How can a protein loop grip a site that mixes a strand's polar backbone, greasy side chains and charged helices? Each polar group it buries needs a partner to replace water. The target posing this problem is a PqqD family protein from Mycoplasmatota, and the binder is a nanobody.

Target: MRIKEGYILKDVANQYVVVPIGNEAINFNGMLRLNKTAKLLFEALLEEQEIEDLILLLKENYDISEEDALRDVKDFLTVLESKNILL

Starting nanobody: QVQLVESGGGLVQPGGSLRLSCAASGFASDDYTIAWFRQAPGKEREGVSWLDIRTGSTTYVDSVKDRFTISRHNANNTVYLQMNMLKPEDTAIYYCAAIITLKSVTLPIDIIYWGQGTQVTVSS

A model of the two together, with the target as the first chain:
């Protein structure tokens, strides 16, 4: 799974925002505001990832259980899928 | 799809008043915030006022407190920004925004929708 072309991640005043550009701006007329953890997952998904890769990424960067990491990854992917942001 | 349409901008003299309108539609529930943002020439877009649709709670930045009032007309889902005692520094494009926070225990994500903007110019 991977982020579609046409989404820009910006760091503005310690807030992370994802903005659609080009053709994606026609289909999604909003933007996402992400916390630091969601930003980490978004950046990883700029390349092809499996769920297990994202779980490992969270466990390497935070003191978090595998169960909590799985829940966080699933919640994040559900948001992206609901907005048709994933390939 | 969420849609926001602003109106009511224009040219006004210092000390004057304007009322901005935001017609909002396409929400799945009342669990969202309508906000007004503004962007002056050469500046970043900044928040001005917030109205929590579910609770009716309002918030303002200090620079507009006591001059601006955000309100909602329940019958037509329109949110207003009453702007009184306008100053030249209030000159900006004013944007209506809808903010939906997706509930997650560890990953709260905000979805922000923008209107097209309406120009407010305060000049003698």
């Amino acid at each position: 799974m991977r982020i579609k072309e046409g989404y820009i991640l910006k760091d503005v005043a310690n807030q992370y925002v994802v903005v659609p550009i080009g053709n994606e701006a026609i289909n999604f007329n909003g933007m996402l505001r992400l916390n630091k953890t969601a930003k980490l997952l978004f950046e990883a998904l700029l390349e092809e990832q499996e769920i297990e890769d994202l779980i490992l990424l969270l466990k390497e960067n935070y003191d978090i259980s595998e169960e909590d990491a799985l829940r966080d990854v699933k919640d994040f992917l559900t948001v992206l899928e609901s907005k048709n942001i994933l390939l | 799809q969420v849609q926001l349409v602003e109106s009511g901008g224009g040219l006004v003299q210092p000390g004057g008043s304007l009322r901005l309108s935001c017609a909002a539609s396409g929400f799945a529930s009342d669990d969202y915030t309508i906000a007004w943002f503004r962007q002056a020439p050469g500046k970043e877009r900044e928040g001005v006022s917030w109205l929590d649709i579910r609770t009716g709670s309002t918030t303002y930045v200090d620079s507009v407190k006591d001059r601006f009032t955000i309100s909602r007309h329940n019958a037509n889902n329109t949110v207003y920004l009453q702007m009184n005692m306008l100053k030249p520094e209030d000159t900006a494009i004013y944007y209506c925004a809808a903010i939906i926070t997706l509930k997650s225990v560890t990953l709260p994500i905000d979805i922000i929708y923008w209107g097209q903007g309406t120009q407010v110019t305060v000049s003698s």

All structures and binding effects here are computed rather than measured, so they may be mistaken.

Numbering is sequential along each chain, without an antibody scheme. Residues numbered above 100 are the binder's; lower ones are the target's unless stated. Every mutation falls in the binder's CDR3 loop and is made on the template, the best design so far.

Thr106 hydrogen-bonds to Asp72, while Tyr113 lies against Phe28, Asn29 and Gly30 and hydrogen-bonds to Lys83. What does p.Thr106Ser/p.Tyr113Phe do?

Prediction: The mutant is far less likely to bind, by the model, and has no reliable pose. The missing methyl, the missing hydroxyl or both could matter.

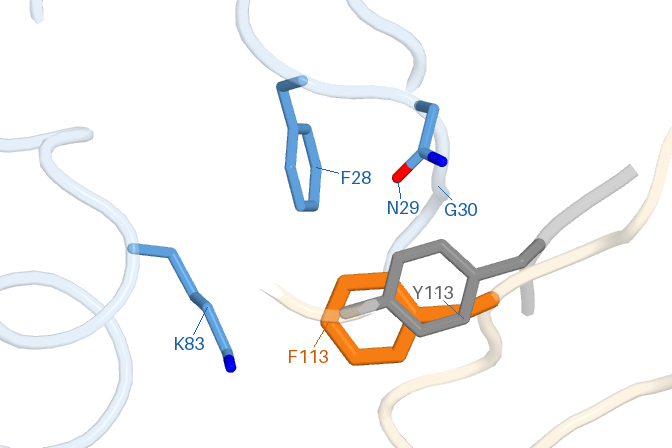
The p.Tyr113Phe site beside Phe28 and Lys83, with the old side chain gray, the new orange and target residues blue. These views use one predicted model apiece and draw its polar contacts as dashes; the text follows the consensus of the predictions, so the two can differ.

Ile109 nestles among Leu32, Leu34, Phe76 and Val79. What follows from p.Ile109Tyr/p.Tyr113Lys, which also replaces the ring beside Phe28 and Lys83?

Prediction: The modelled interface deteriorates greatly, leaving contacts uncertain. Tyrosine may crowd the nonpolar patch, and lysine may repel Lys83.

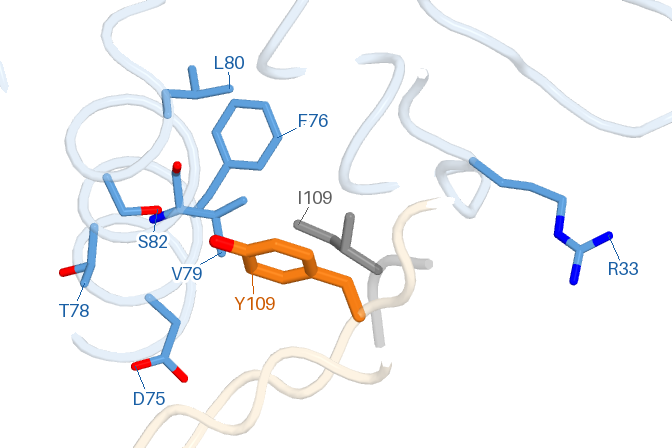
The p.Ile109Tyr change laid onto the template's pose, near Phe76 and Val79.

Leu107 rests against Thr37 and Asp72. How does an aromatic ring, p.Leu107Phe, fare?

Prediction: It is predicted to diminish binding. No dependable pose emerges, though the rigid ring may fit less readily than leucine.

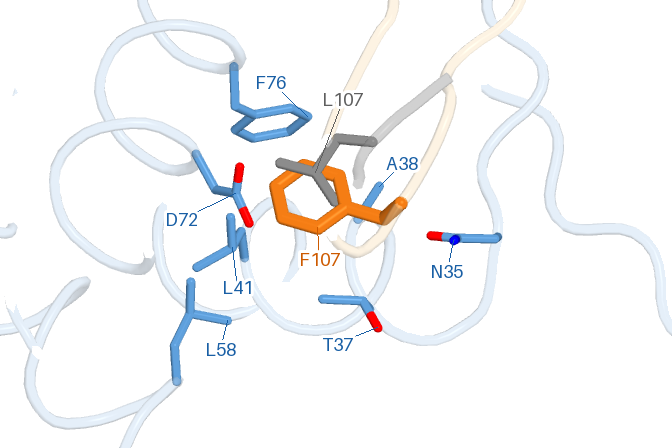
The p.Leu107Phe site among Thr37, Asp72 and Phe76.

Asp110 pairs with Arg33 through both backbone and salt bridge. What if it and Leu107, beside Thr37, become prolines in p.Leu107Pro/p.Asp110Pro?

Prediction: Computed binding diminishes sharply, and the binder's placement is unclear. Proline lacks an amide hydrogen and restricts the backbone, which could disrupt strand pairing.

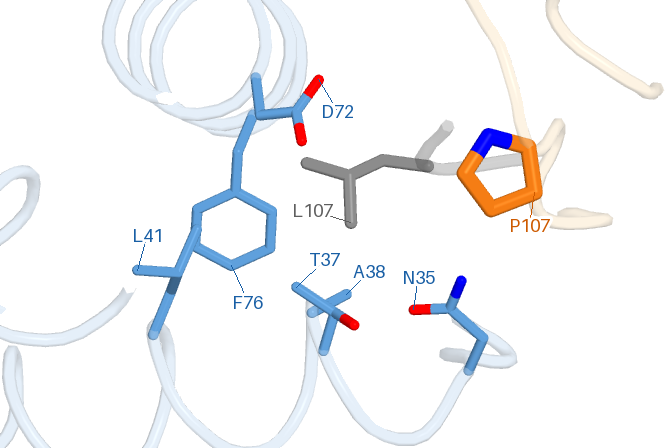
The p.Leu107Pro change on the template's pose, near Thr37 and Asp72.

Ile112 pairs with Met31's backbone and touches Met31 and Arg33. What of p.Thr106Lys/p.Ile112Leu, which also replaces Asp72's hydrogen-bond partner?

Prediction: By the model, binding is less likely. Lysine could in principle attract Asp72, but without a trustworthy pose the cause stays open.

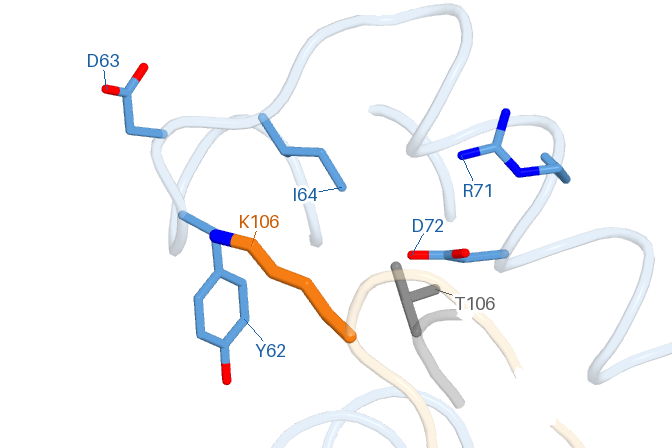
The p.Thr106Lys site near Tyr62, Ile64 and Asp72.

Ile111 contacts Phe28, Leu32 and Lys83, sharing that surface with Tyr113. How does p.Ile111Gly/p.Tyr113Phe compare?

Prediction: The modelled interface deteriorates severely, with no settled arrangement. Glycine probably leaves a gap, though the lost tyrosine hydroxyl may contribute.

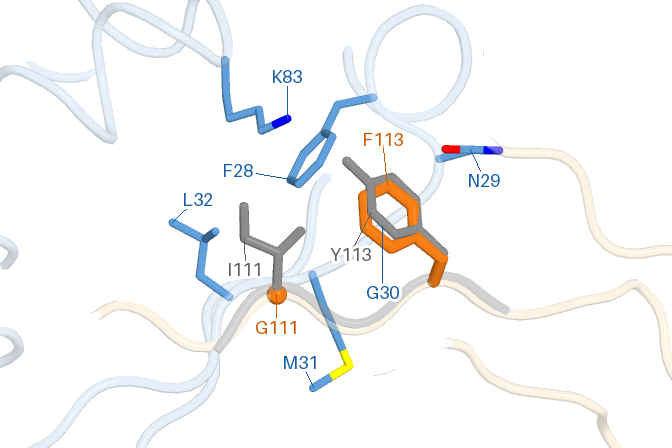
The p.Ile111Gly/p.Tyr113Phe changes on the template's pose, near Phe28, Leu32 and Lys83.

Suppose p.Asp110Glu/p.Ile111Leu lengthens the acid facing Arg33 and shifts the branch of the side chain touching Phe28, Leu32 and Lys83. What happens?

Prediction: This pair is predicted to diminish binding. Both new residues keep the old contacts, so these do not explain the decline.

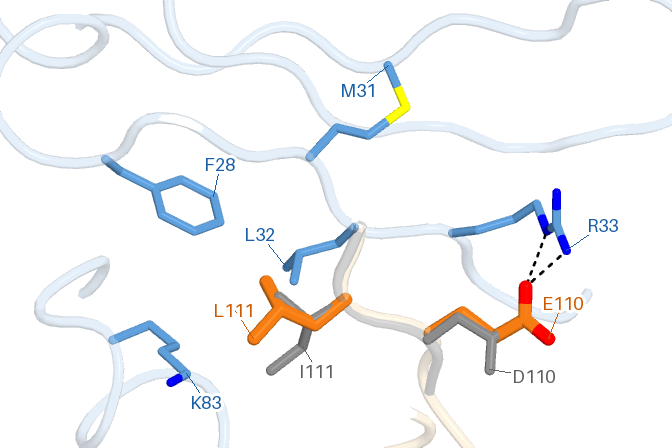
The p.Asp110Glu/p.Ile111Leu sites beside Phe28, Leu32, Arg33 and Lys83.

What if p.Leu107Gly removes the side chain lying against Thr37 and Asp72?

Prediction: The model finds binding much less likely and cannot place the binder securely. Lost packing or added flexibility may be responsible.

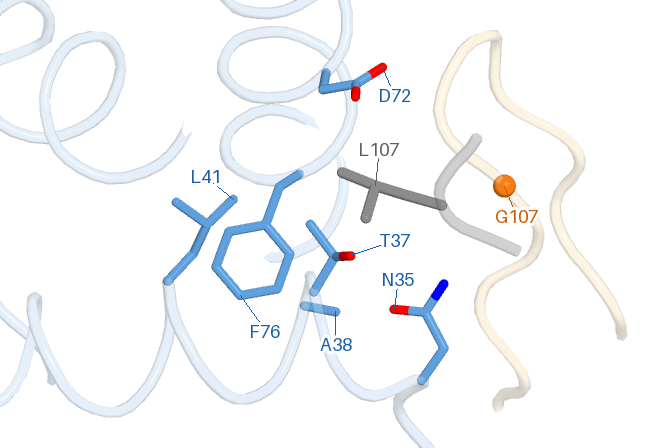
The p.Leu107Gly change on the template's pose, near Thr37 and Asp72.

Ile109 occupies the patch around Leu34 and Phe76, and Ile112 leans on Met31 and Arg33. Where does p.Ile109Asn/p.Ile112Val lead?

Prediction: Expected binding diminishes greatly, and new contacts cannot be assigned. An amide among greasy residues is plausibly costly, and valine offers less surface.

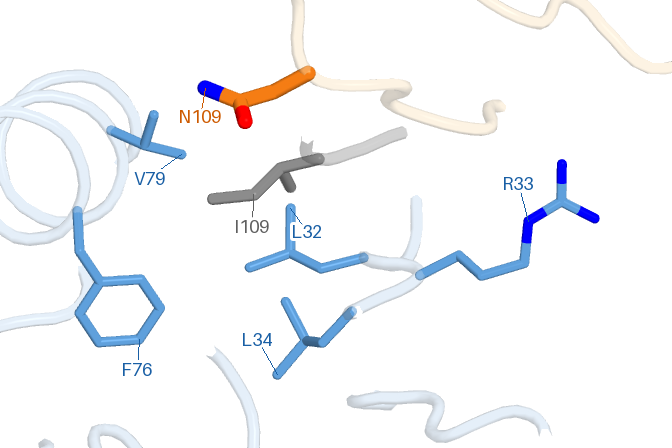
The p.Ile109Asn change on the template's pose, near Leu32, Leu34 and Phe76.

How does p.Asp110Glu fare alone, changing only the acid paired with Arg33?

Prediction: The modelled interface holds about level, and the template stays. Glutamate keeps the backbone bond and salt bridge, suggesting that leucine at 111 causes the earlier pair's decline.

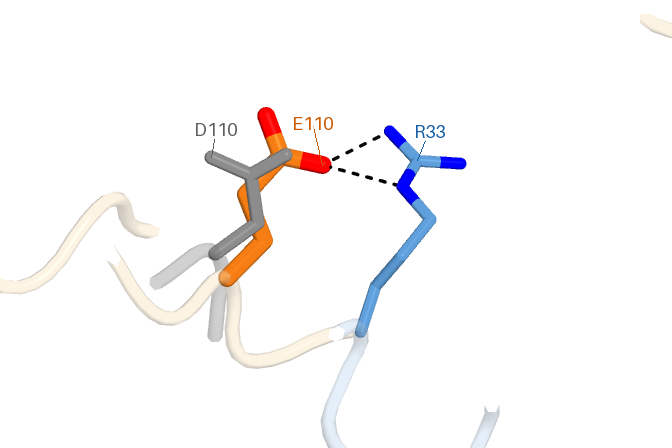
The p.Asp110Glu site beside Arg33.

Leu107 touches Thr37 and Asp72, and Ile112 touches Met31 and Arg33. What comes of p.Leu107Tyr/p.Ile112Leu?

Prediction: Binding becomes far less likely in the model, with no convincing pose. As with phenylalanine, a ring may fit poorly at 107, but leucine at 112 could share the blame.

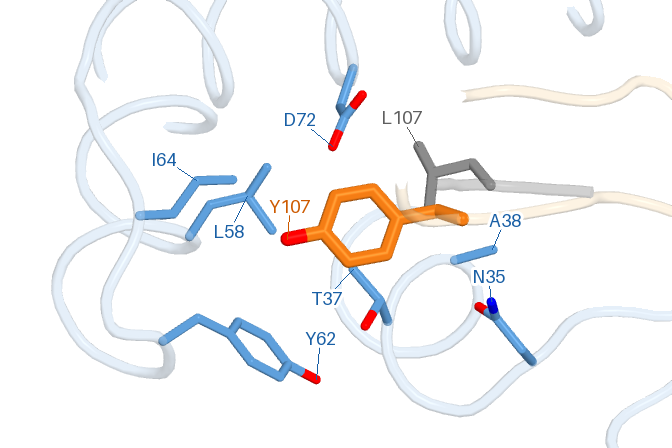
The p.Leu107Tyr site near Thr37, Tyr62 and Asp72.

What happens when p.Asp110Tyr offers Arg33 a ring in place of its salt-bridge partner?

Prediction: The modelled interface deteriorates badly and its geometry becomes doubtful. Since glutamate is tolerated, negative charge probably matters here.

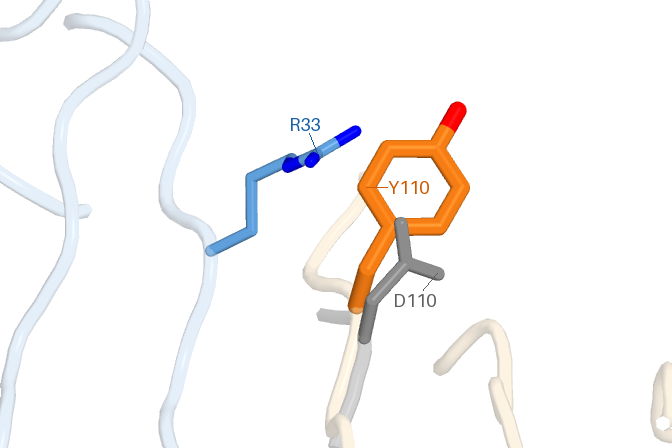
The p.Asp110Tyr site beside Arg33.

Pro108 only grazes Arg33 and Asn35, while Leu107 meets Thr37 and Asp72. What does p.Leu107Gly/p.Pro108Gln do?

Prediction: It is predicted to boost binding greatly and becomes the template. Gly107 makes little contact, but Gln108 lies against Asn35 and pairs with its backbone. Ser104 gains a hydrogen bond to Asp72 and Val105 reaches Asp68, while the binder's Val2 loses its bond to Asn29 and Tyr113 leaves Asn29 and Gly30. Because the glycine alone fares poorly, replacing proline appears decisive, probably by freeing the backbone to pair.

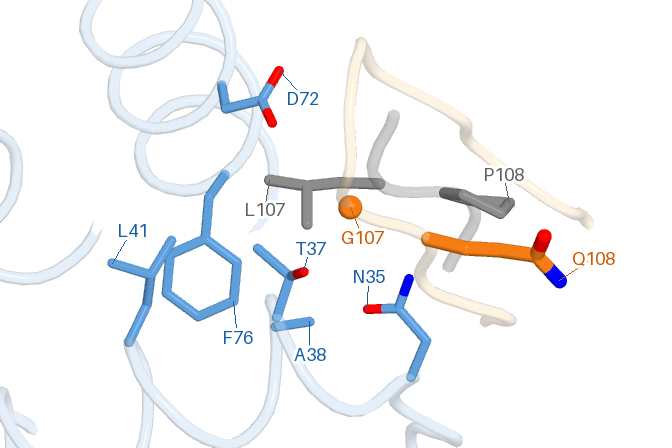
The p.Leu107Gly/p.Pro108Gln sites near Asn35, Thr37 and Asp72.

In this template, Ile109 still sits by Leu34 and Phe76, and Asp110 still bridges to Arg33. What if p.Ile109Glu/p.Asp110Ile exchanges their characters?

Prediction: The mutant is much less likely to bind, by the model, and lacks a clear pose. It presumably buries a charge while denying Arg33 its acid.

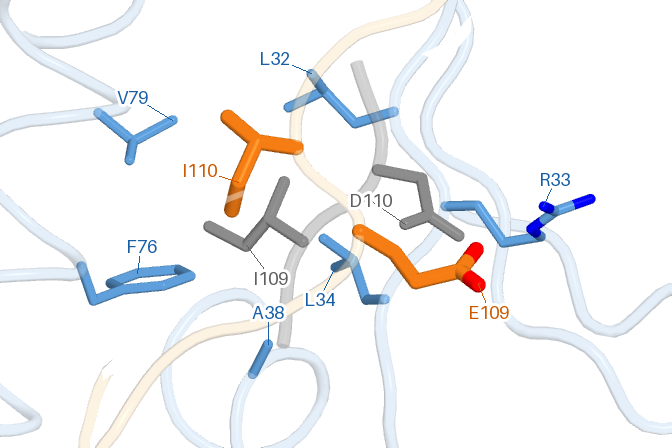
The p.Ile109Glu/p.Asp110Ile changes on the template's pose, near Arg33, Leu34 and Phe76.

Thr106 now touches Thr37 and hydrogen-bonds to Asp72, with backbone-mediated bonds to Asn35, Thr37 and Asp72; Gln108 pairs with Asn35. How does p.Thr106Ile/p.Gln108Lys fare?

Prediction: The modelled interface improves, and both mutations carry forward. Ile106 gives up the hydroxyl's bond but reaches Tyr62 and Ile64, while Lys108 keeps glutamine's contacts. Ser104 adds a bond to Asp75, though Val105 slips off Asp72 and Trp114 off Met31. Extra nonpolar packing is a plausible cause, but neither mutation is tested alone.

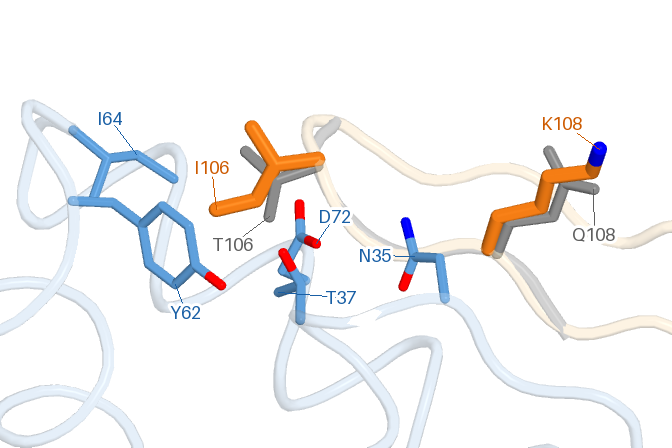
The p.Thr106Ile/p.Gln108Lys sites near Asn35, Tyr62 and Ile64.

What about p.Ile109Leu/p.Asp110Tyr, which reshapes the side chain against Leu34 and Phe76 and replaces Arg33's acidic partner?

Prediction: Computed binding diminishes steeply, and no pose is credible. Tyrosine at 110 may suffice to explain this, as before, so leucine's effect is unknown.

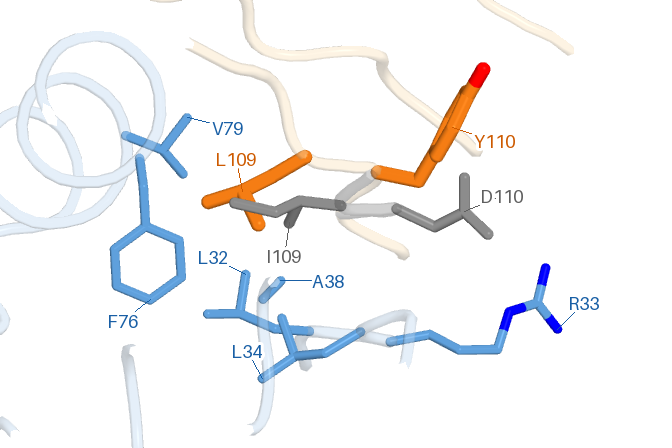
The p.Ile109Leu/p.Asp110Tyr changes on the template's pose, near Arg33, Leu34 and Phe76.

Gly107 now makes a backbone hydrogen bond to Asp72. What does p.Gly107Leu bring?

Prediction: The model rates this mutant more likely to bind, making it the template. Leu107 keeps that bond and settles against Ala38, Asp72, Asp75 and Phe76, probably filling space between the helices. Val105 trades Arg71 for Ile64 and Asp72, and Trp114 regains Met31.

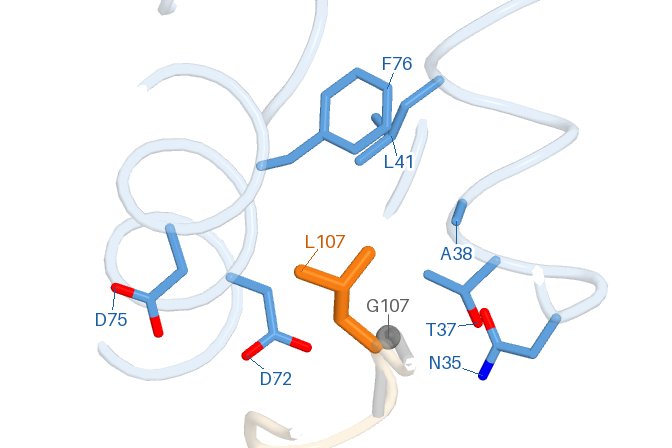
The p.Gly107Leu site among Ala38, Asp72, Asp75 and Phe76.

With Leu107 against those helices and Asp110 bridged to Arg33, what does p.Leu107Gly/p.Asp110Asn do?

Prediction: The modelled interface deteriorates greatly. Gly107 merely brushes Asn35 and Thr37, and Asn110 keeps the backbone bond without the salt bridge. Val105, Ile111 and Ile112 also shed packing. The drop exceeds what undoing the previous mutation suggests, so losing the charge probably contributes.

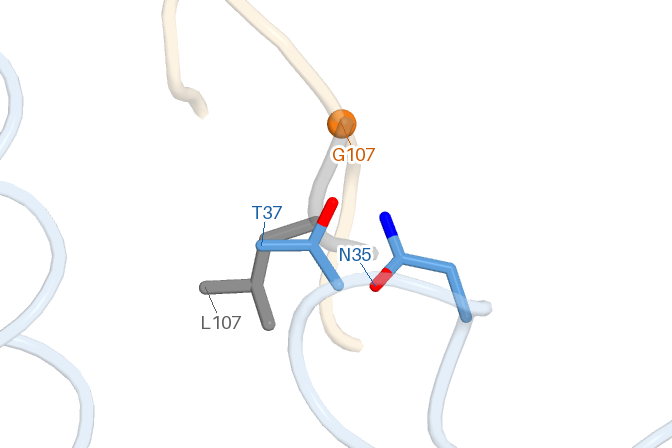
The p.Leu107Gly site near Asn35 and Thr37, with the template laid onto the mutant's pose.

The best design overall carries p.Thr106Ile/p.Pro108Lys, with Leu107 restored, and is far more likely to bind than the start, by the model.

Final nanobody: QVQLVESGGGLVQPGGSLRLSCAASGFASDDYTIAWFRQAPGKEREGVSWLDIRTGSTTYVDSVKDRFTISRHNANNTVYLQMNMLKPEDTAIYYCAAIITLKSVILKIDIIYWGQGTQVTVSS

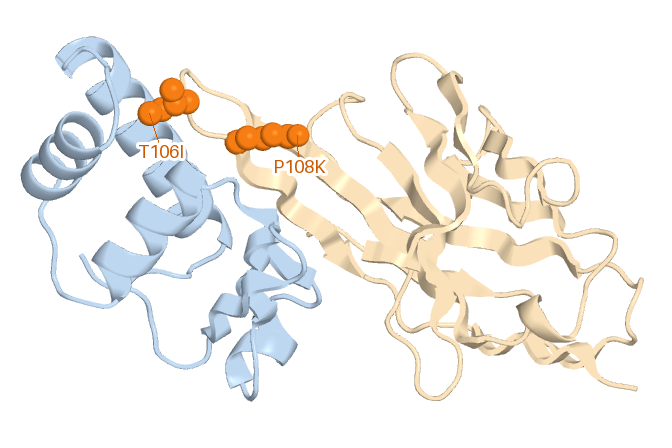
The final complex, with the target pale blue, the binder pale orange and the side chains changed by p.Thr106Ile/p.Pro108Lys as orange spheres.

What, then, does this target want? The predictions favor a loop that pairs like a strand, with the backbone at binder positions 108, 110, 112 and 114 meeting Asn35, Arg33, Met31 and Asn29. Glutamine or lysine serves at 108, and 110 calls for an acid facing Arg33.

They also favor aliphatic packing: Ile106 by Tyr62 and Ile64, Leu107 between the helices, Ile109 in the patch around Leu34 and Phe76, Ile111 on Leu32, and Ile112 on Met31. Hydroxyls complete the modelled interface, Ser104 bonding to Asp72 and Asp75, and Tyr113 to Lys83.

The predictions disfavor proline at 108, glycine or an aromatic ring at 107, an uncharged residue at 110 and probably leucine at 111. Replacements at 109, 112 and 113 appear only in unfavorable pairs, so the case for leaving those residues alone is less certain.